The target is a DUF4440 domain-containing protein from Bacteroidota.

Target sequence: MNLPTRAQDAHATLAAAFNTGDLATVLSMYDYNGIIVPEPGKPVSGREQFEEAVKAILSIKGKMEIKTVYCLQTGNLAIGRSEWSITDGDDVKIKSKGIELMQQQPDGTWKIVIDHAFGALENV

Starting binder sequence: GRKPFSLENFDRLISQLEELAEKFNEEPDDSPESKELYDEIARSAQALMKAAEEMKAEEEEEQQ

In silico complex, binder last:
């Protein structure tokens, strides 16, 4: 699986990575020292804790779908709003909106530095 | 003095960036107001990146 060369393709690439079920493939989409917020108000940093958060999401049975609502690029940074879900047939396991800060790497590919999977402004 | 990294400051910066991006995306246009909002988003994104680097530095200290 190739890393995205455009910021607006990052969400689709991430969904494809999740749907492989392979941890290393999903982790490749994130900066090594990336920050994920897998629950509102609970940012996770540090490689071990980050990997455990990703593993927890991977453990949810279903297909990941991610729609990019918008992607605002400023230089080598981009802010993406996502609407995402994990659905097993007709059973919606989880559905939310995220906000992602992404950074372009020296090789021209994009990685996610911060993934706030539930959005900081969502009260529910 | 310097302001040390904190989870409260990190959460505040994420919320600020998200709010700015939502405002811009509601009705994007070429107005001076929308252009200034876009510039503010750029500055907020840079501030958030700096906060993330500070969190990374603290983790490296804890691993020693």
């Amino acid at each position: 699986m190739n890393l995205p060369t455009r910021a607006q393709d990052a969400h689709a690439t991430l969904a494809a990575a999740f749907n492989t079920g392979d941890l290393a493939t999903v982790l490749s989409m994130y900066d090594y020292n990336g920050i994920i917020v897998p629950e509102p108000g609970k940012p996770v940093s540090g490689r071990e804790q980050f990997e455990e958060a990703v593993k927890a999401i991977l453990s949810i049975k279903g297909k990941m779908e991610i729609k990019t609502v918008y992607c605002l690029q400023t230089g080598n940074l981009a802010i993406g709003r996502s609407e995402w879900s994990i659905t097993d047939g007709d059973d919606v396991k989880i559905k939310s909106k995220g906000i992602e800060l992404m950074q372009q790497q020296p090789d021209g590919t994009w990685k996610i530095v911060i993934d706030h999977a539930f959005g900081a402004l969502e009260n529910v | 003095g310097r302001k040390p990294f904190s989870l409260e400051n990190f959460d505040r910066l994420i919320s600020q960036l998200e709010e700015l991006a939502e405002k811009f995306n509601e009705e994007p246009d070429d107005s001076p107001e929308s252009k200034e909002l876009y510039d503010e988003i750029a500055r907020s994104a840079q501030a958030l990146m700096k906060a993330a680097e500070e969190m990374k530095a603290e983790e490296e200290e804890e691993q020693q």

All structures and outcomes below are computational predictions, not measurements.

## Mutant 1

The binder carrying Leu48→Phe is predicted to underperform its parent, the starting design. Leu48, on the second helix, packs against target Ile114 and Leu101; phenylalanine keeps Ile114 but trades Leu101 for Ile35. The binder shifts, and its Glu18 loses hydrogen bonds to the backbone of target Ala120 and Leu121, suggesting that the ring fits only at a cost elsewhere.

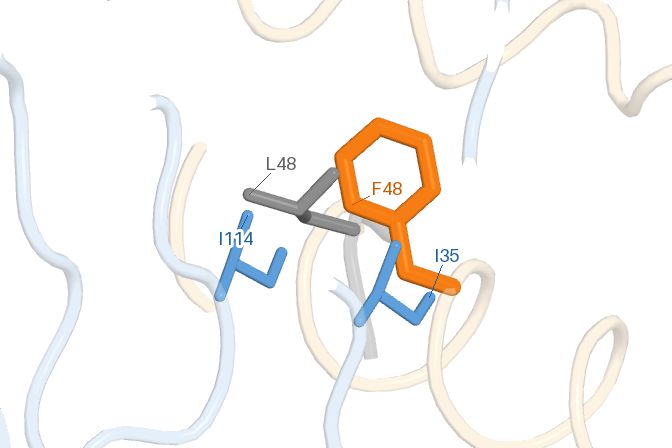
Leu48→Phe beside target Ile35 and Ile114, with the old side chain (gray) overlaid on the new pose, the new side chain in orange and target residues in blue. These views use one predicted model apiece and draw its polar contacts as dashes; the description keeps to bonds found in a majority of the models.

## Mutant 2

Modelling places Phe10→Asp far below the parent. Phe10, on the first helix, lies against target Ile35, Pro43 and Ile114, whereas the mutant cannot be placed reliably. Burying a carboxylate in this nonpolar patch is probably costly.

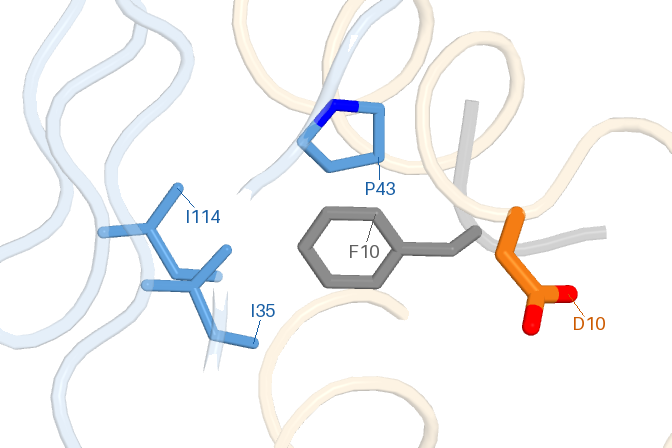
Phe10→Asp overlaid on the parent's pose, beside target Ile35, Pro43 and Ile114.

## Mutant 3

With Leu48→Pro, predicted binding is severely impaired. No dependable pose emerges. Proline lacks a backbone amide hydrogen and likely distorts the second helix, besides removing the leucine that meets target Leu101 and Ile114.

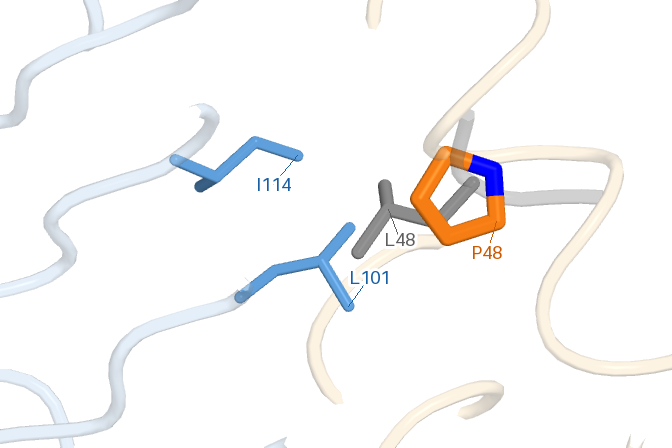
Leu48→Pro beside target Leu101 and Ile114.

## Mutant 4

Phe10→Trp + Ile14→Ser + Glu22→Tyr + Gln46→Ser behaves in the model as a far poorer binder. Its placement is uncertain, and no mutation can be singled out. The serines shorten side chains that meet target His116 and Ala120 (binder position 14) and Leu77 (position 46). Tyrosine cannot keep the salt bridge to target Arg81, and tryptophan may crowd the site near target Ile35.

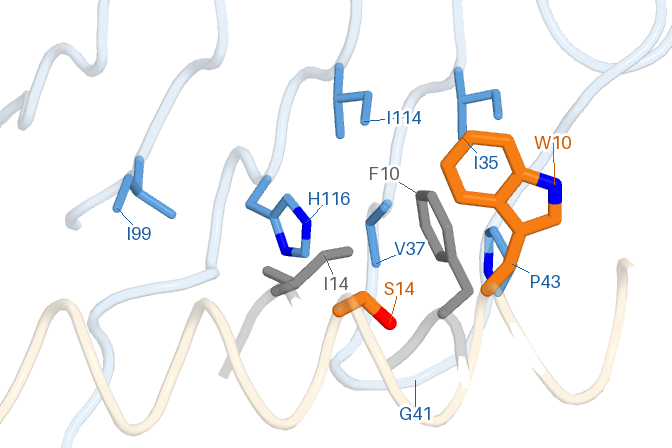
Phe10→Trp and Ile14→Ser near target Ile35, Pro43, Ile114 and His116.

## Mutant 5

Between Leu7→Ile + Glu22→Tyr + Ala42→Leu + Ala45→Tyr and the parent, the predicted advantage goes to the parent. Binder position 7 stays peripheral. Tyr45 packs against target Leu77 and Leu101, which alanine only grazes, but Leu42 gives up target Thr74, and Tyr22 loses the links to target Tyr70 and Arg81. The pose also shifts, so the new packing apparently fails to offset the losses.

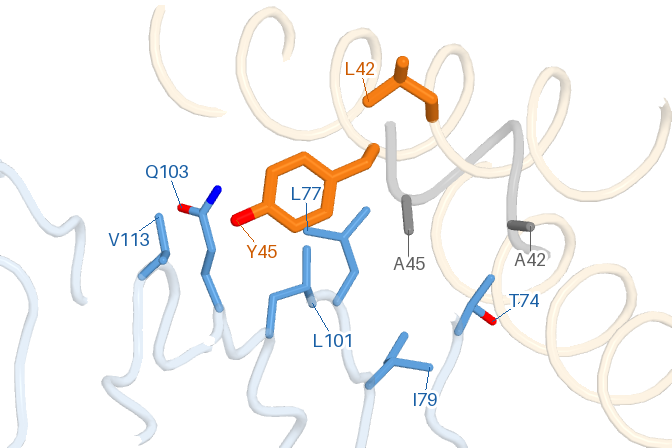
Ala45→Tyr and Ala42→Leu near target Thr74, Leu77, Ile79 and Leu101.

## Mutant 6

The binder carrying Glu18→Arg + Tyr38→Phe + Met49→Val + Glu59→Ala is expected to fall far short of the parent. The model finds no convincing arrangement. The mutations remove the groups that bond to target Arg81 (binder position 18), the Gln73 backbone (38) and Ser45 (59), and shorten the methionine lying against target Leu77, Leu101 and Val113. Their individual effects cannot be separated.

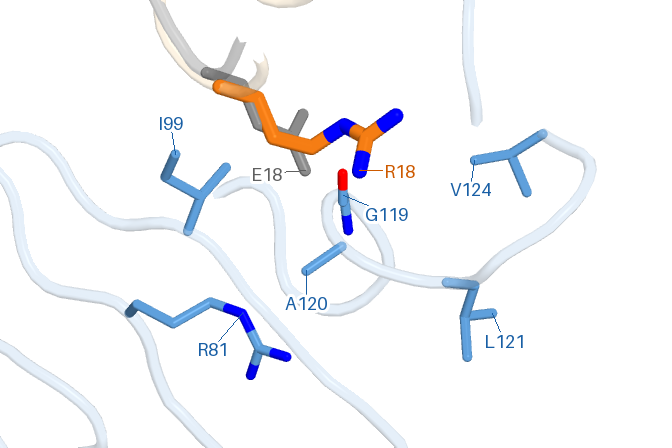
Glu18→Arg near target Arg81, Ile99, Gly119, Ala120 and Leu121.

## Mutant 7

Computation puts Ile14→Tyr + Ser15→Met + Tyr38→Thr + Met55→Thr below the parent. On the first helix, Tyr14 adds hydrogen bonds to the backbone of target Ile99, Leu101 and Ile114, and Met15 settles against target Ala120 and Leu121. On the second, the short threonines lose the bond to target Gln73 and the packing against target Ile35. These losses may outweigh the gains, or burying the tyrosine may carry its own cost.

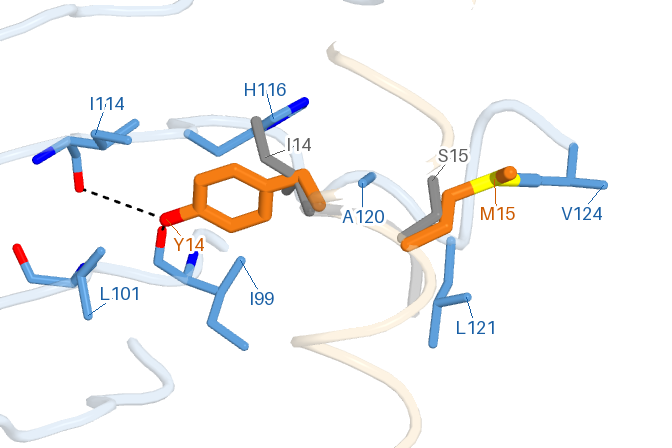
Ile14→Tyr and Ser15→Met near target Ile99, Ile114, His116, Ala120 and Leu121.

## Mutant 8

With Glu22→Asp + Phe24→Gly + Ala45→Leu + Glu59→Ala, predicted binding is weakened. Binder Asp22 retains target Tyr70 and Arg81, and Leu45 gains packing on target Leu77, Ala78 and Leu101. However, Gly24 abandons target Leu72, and Ala59 cannot hydrogen-bond to target Ser45 or Gly46. These two truncations are plausible causes, though neither is isolated.

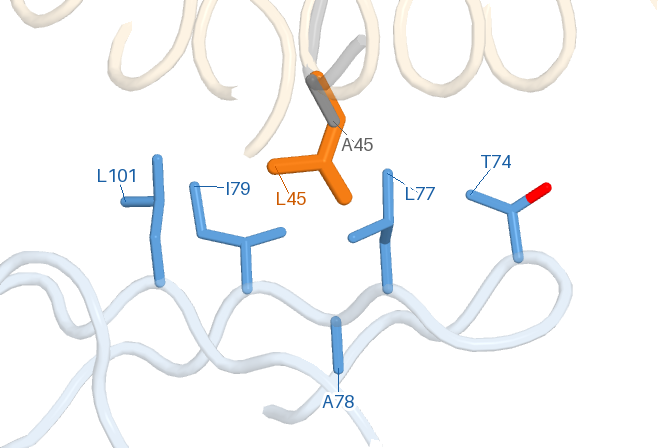
Ala45→Leu near target Leu77, Ala78 and Leu101.

## Mutant 9

Phe24→Val + Tyr38→Phe + Ala45→Met + Glu59→Asp behaves in the model much like the parent, which is retained. Binder Val24 still meets target Leu72, and Asp59 still bonds to target Ser45. Phe38 trades the hydrogen bond to target Gln73 for packing on Leu72 and Thr74, while Met45 reaches target Leu77, Ala78, Ile79 and Leu101. Gains and losses seem to balance.

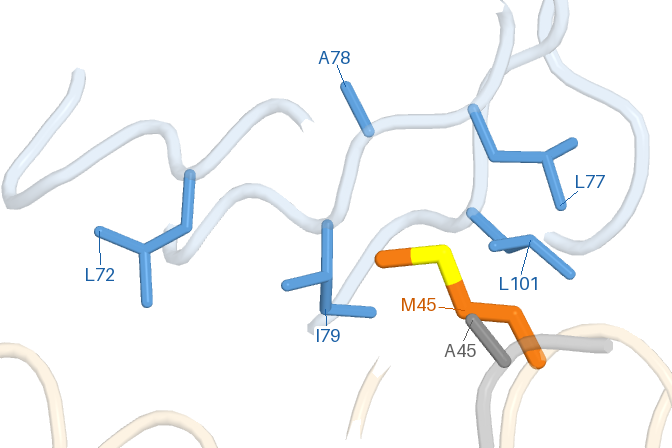
Ala45→Met near target Leu77, Ala78, Ile79 and Leu101.

## Mutant 10

Phe10→Val against the parent is roughly a predicted tie, and the mutation is not kept. Valine holds target Ile35 but no longer reaches Pro43 or Ile114, while binder Asp11 picks up target Pro43. Taken with the aspartate mutant, this suggests that position 10 needs nonpolar character more than an aromatic ring.

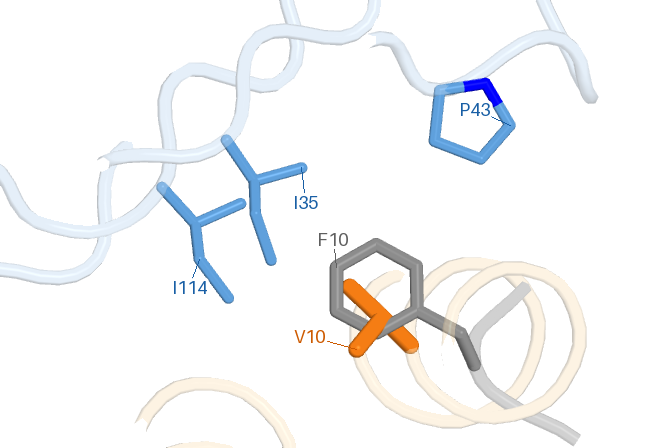
Phe10→Val beside target Ile35, Pro43 and Ile114.

## Mutant 11

The binder carrying Asn25→Tyr is predicted to outperform the parent. Asparagine, on the first helix, touches only target Tyr70, whereas tyrosine covers both Val69 and Tyr70, and binder Leu7 and Met55 gain contact with target Pro43. The broad ring probably buries more of the nonpolar strand surface. This mutant becomes the parent.

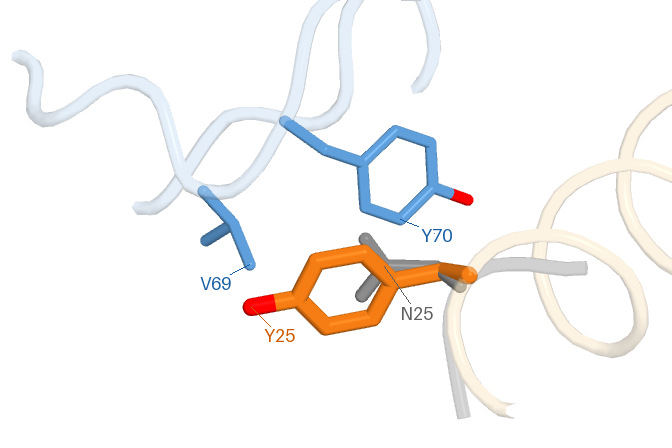
Asn25→Tyr beside target Val69 and Tyr70.

## Mutant 12

Modelling places Glu22→Lys + Phe24→Tyr + Tyr38→Arg + Glu59→Ile below the new parent. Binder Tyr24 keeps target Leu72, but Lys22 loses target Tyr70 and Arg81, the latter now a like charge. Binder Arg38 finds no lasting partner, and Ile59 exchanges the bond to target Ser45 for packing on Pro43. Binder Phe10 and Ile14 also lose packing, so the cost may be widely spread.

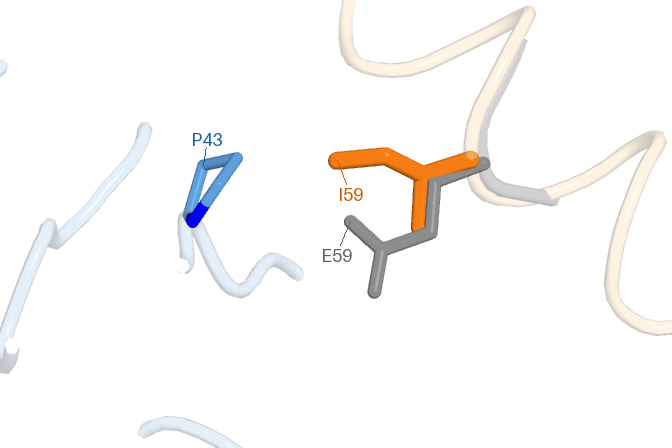
Glu59→Ile beside target Pro43, with the old binder overlaid on the new pose.

## Mutant 13

With Glu58→Gln, predicted binding is impaired. Neither side chain, late in the second helix, touches the target consistently. Binder Glu18 loses packing on target Ala120, and binder Met55 on target Pro43, but the contacts do not explain why removing this charge matters.

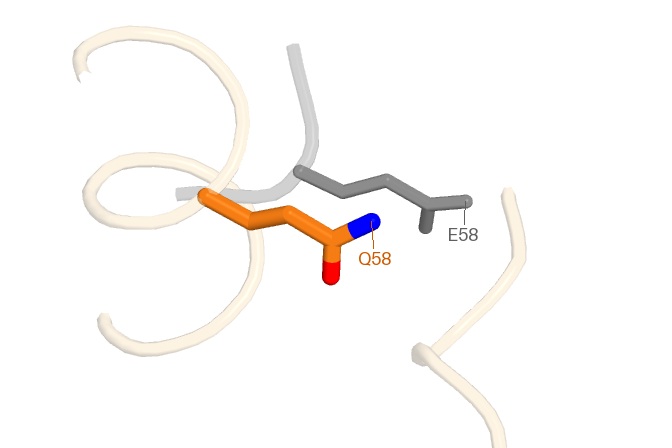
Glu58→Gln, with no target residue close enough to be drawn.

## Mutant 14

Lys56→Trp behaves in the model as a poorer binder. Lysine, on the second helix, rests against target Asn33; tryptophan adds a hydrogen bond to that residue's backbone and packs on target Ile35 and Val113. The richer contacts leave the decline unexplained, although a positive charge near target Asp31 may be useful.

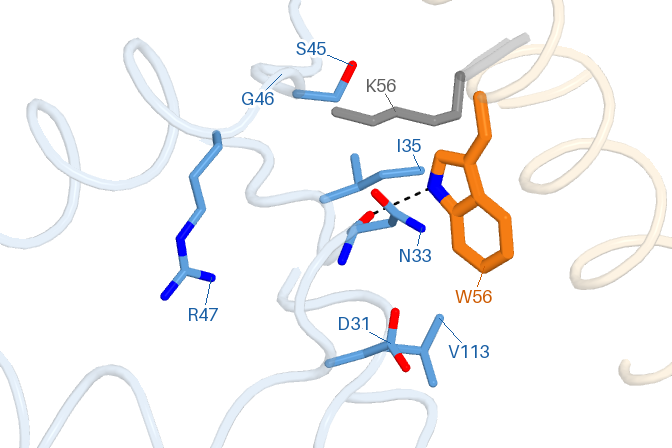
Lys56→Trp near target Asp31, Asn33, Ile35 and Val113.

## Mutant 15

Between Ala42→Gly and the parent, the predicted advantage goes to the mutant. Alanine, on the second helix, packs against target Thr74, which glycine only brushes. No new contact accounts for the gain, though losing the methyl group may ease a tight fit. Gly42 is carried forward with Tyr25.

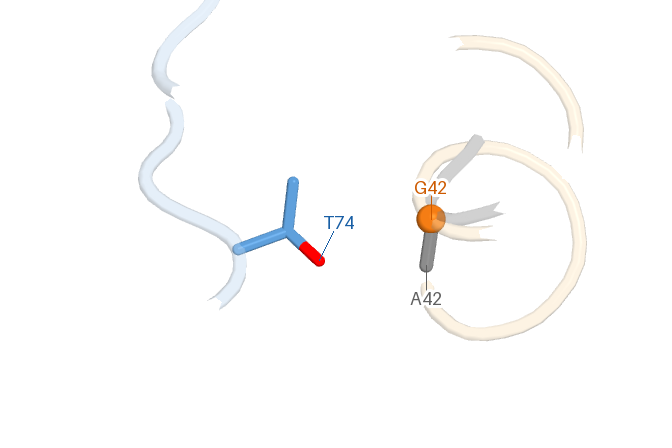
Ala42→Gly beside target Thr74.

## Mutant 16

The binder carrying Leu7→Glu + Asp11→Phe + Glu18→Arg + Glu22→Asp is expected to surpass the parent. On the first helix, Glu7 keeps target Pro43, while Phe11 replaces a marginal aspartate with a ring against target Val37, Gly41, Pro43 and His116, partly taking over from binder Phe10. Arg18 gives up the salt bridge to target Arg81 but still packs on Ile99 and Ala120 and bonds to the Gly119 backbone. Binder Asp22 preserves its own bridge to Arg81 and adds a backbone hydrogen bond with target Tyr70.

The new nonpolar burial is a plausible source of the gain, but no mutation is isolated. Arg18 and Asp22 each appeared in a poorer mutant, showing that a combination does not condemn all its members. All four mutations are kept.

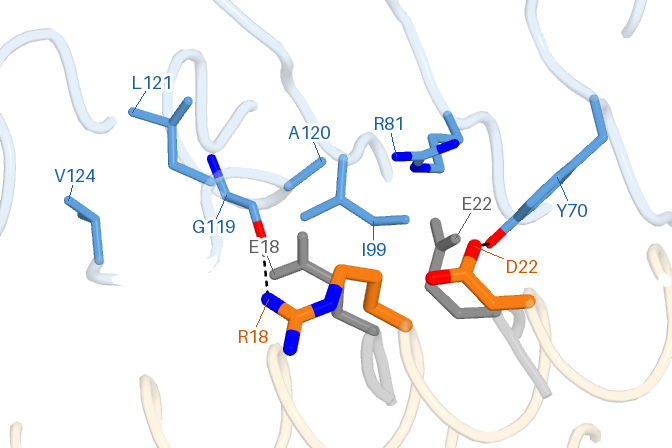
Glu18→Arg and Glu22→Asp near target Tyr70, Arg81, Ile99, Gly119 and Ala120.

## Final design

The best design overall carries Leu7→Glu + Asp11→Phe + Glu18→Arg + Glu22→Asp + Asn25→Tyr + Ala42→Gly. It has a confidently modelled interface and is predicted to bind far better than the starting design.

Final binder sequence: GRKPFSEENFFRLISQLRELADKFYEEPDDSPESKELYDEIGRSAQALMKAAEEMKAEEEEEQQ

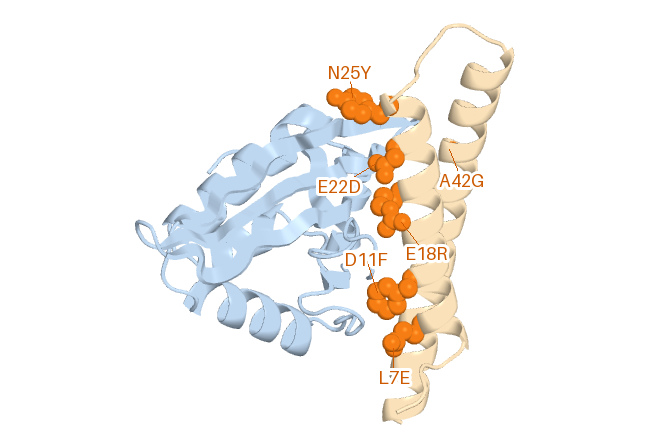
The final complex, with the target in pale blue, the binder in pale orange and side chains that differ from the start as orange spheres.

## What the target favors

The predictions favor nonpolar coverage of the target's strands by both helices. On the first, this means Phe or Val at position 10 against target Ile35, tyrosine at 25 against target Tyr70, and probably an aromatic at 11 near target Val37 and Pro43. The final design also keeps hydrophobic residues at 14, 17 and 24, facing target His116, Ile79 and Leu72. On the second, Leu48 and Met49 cover target Leu77, Leu101, Val113 and Ile114, Met55 meets target Ile35, and glycine is preferred at 42 beside target Thr74.

The polar preferences rest on combined mutants and are less certain: an acid at binder position 22 for target Tyr70 and Arg81, and a hydrogen-bonding side chain at 59 for target Ser45. The predictions disfavor aspartate at binder position 10, proline or phenylalanine at 48, tryptophan at 56 and glutamine at 58. Added contacts alone do not ensure better predicted binding, particularly when the pose shifts or existing polar links are lost.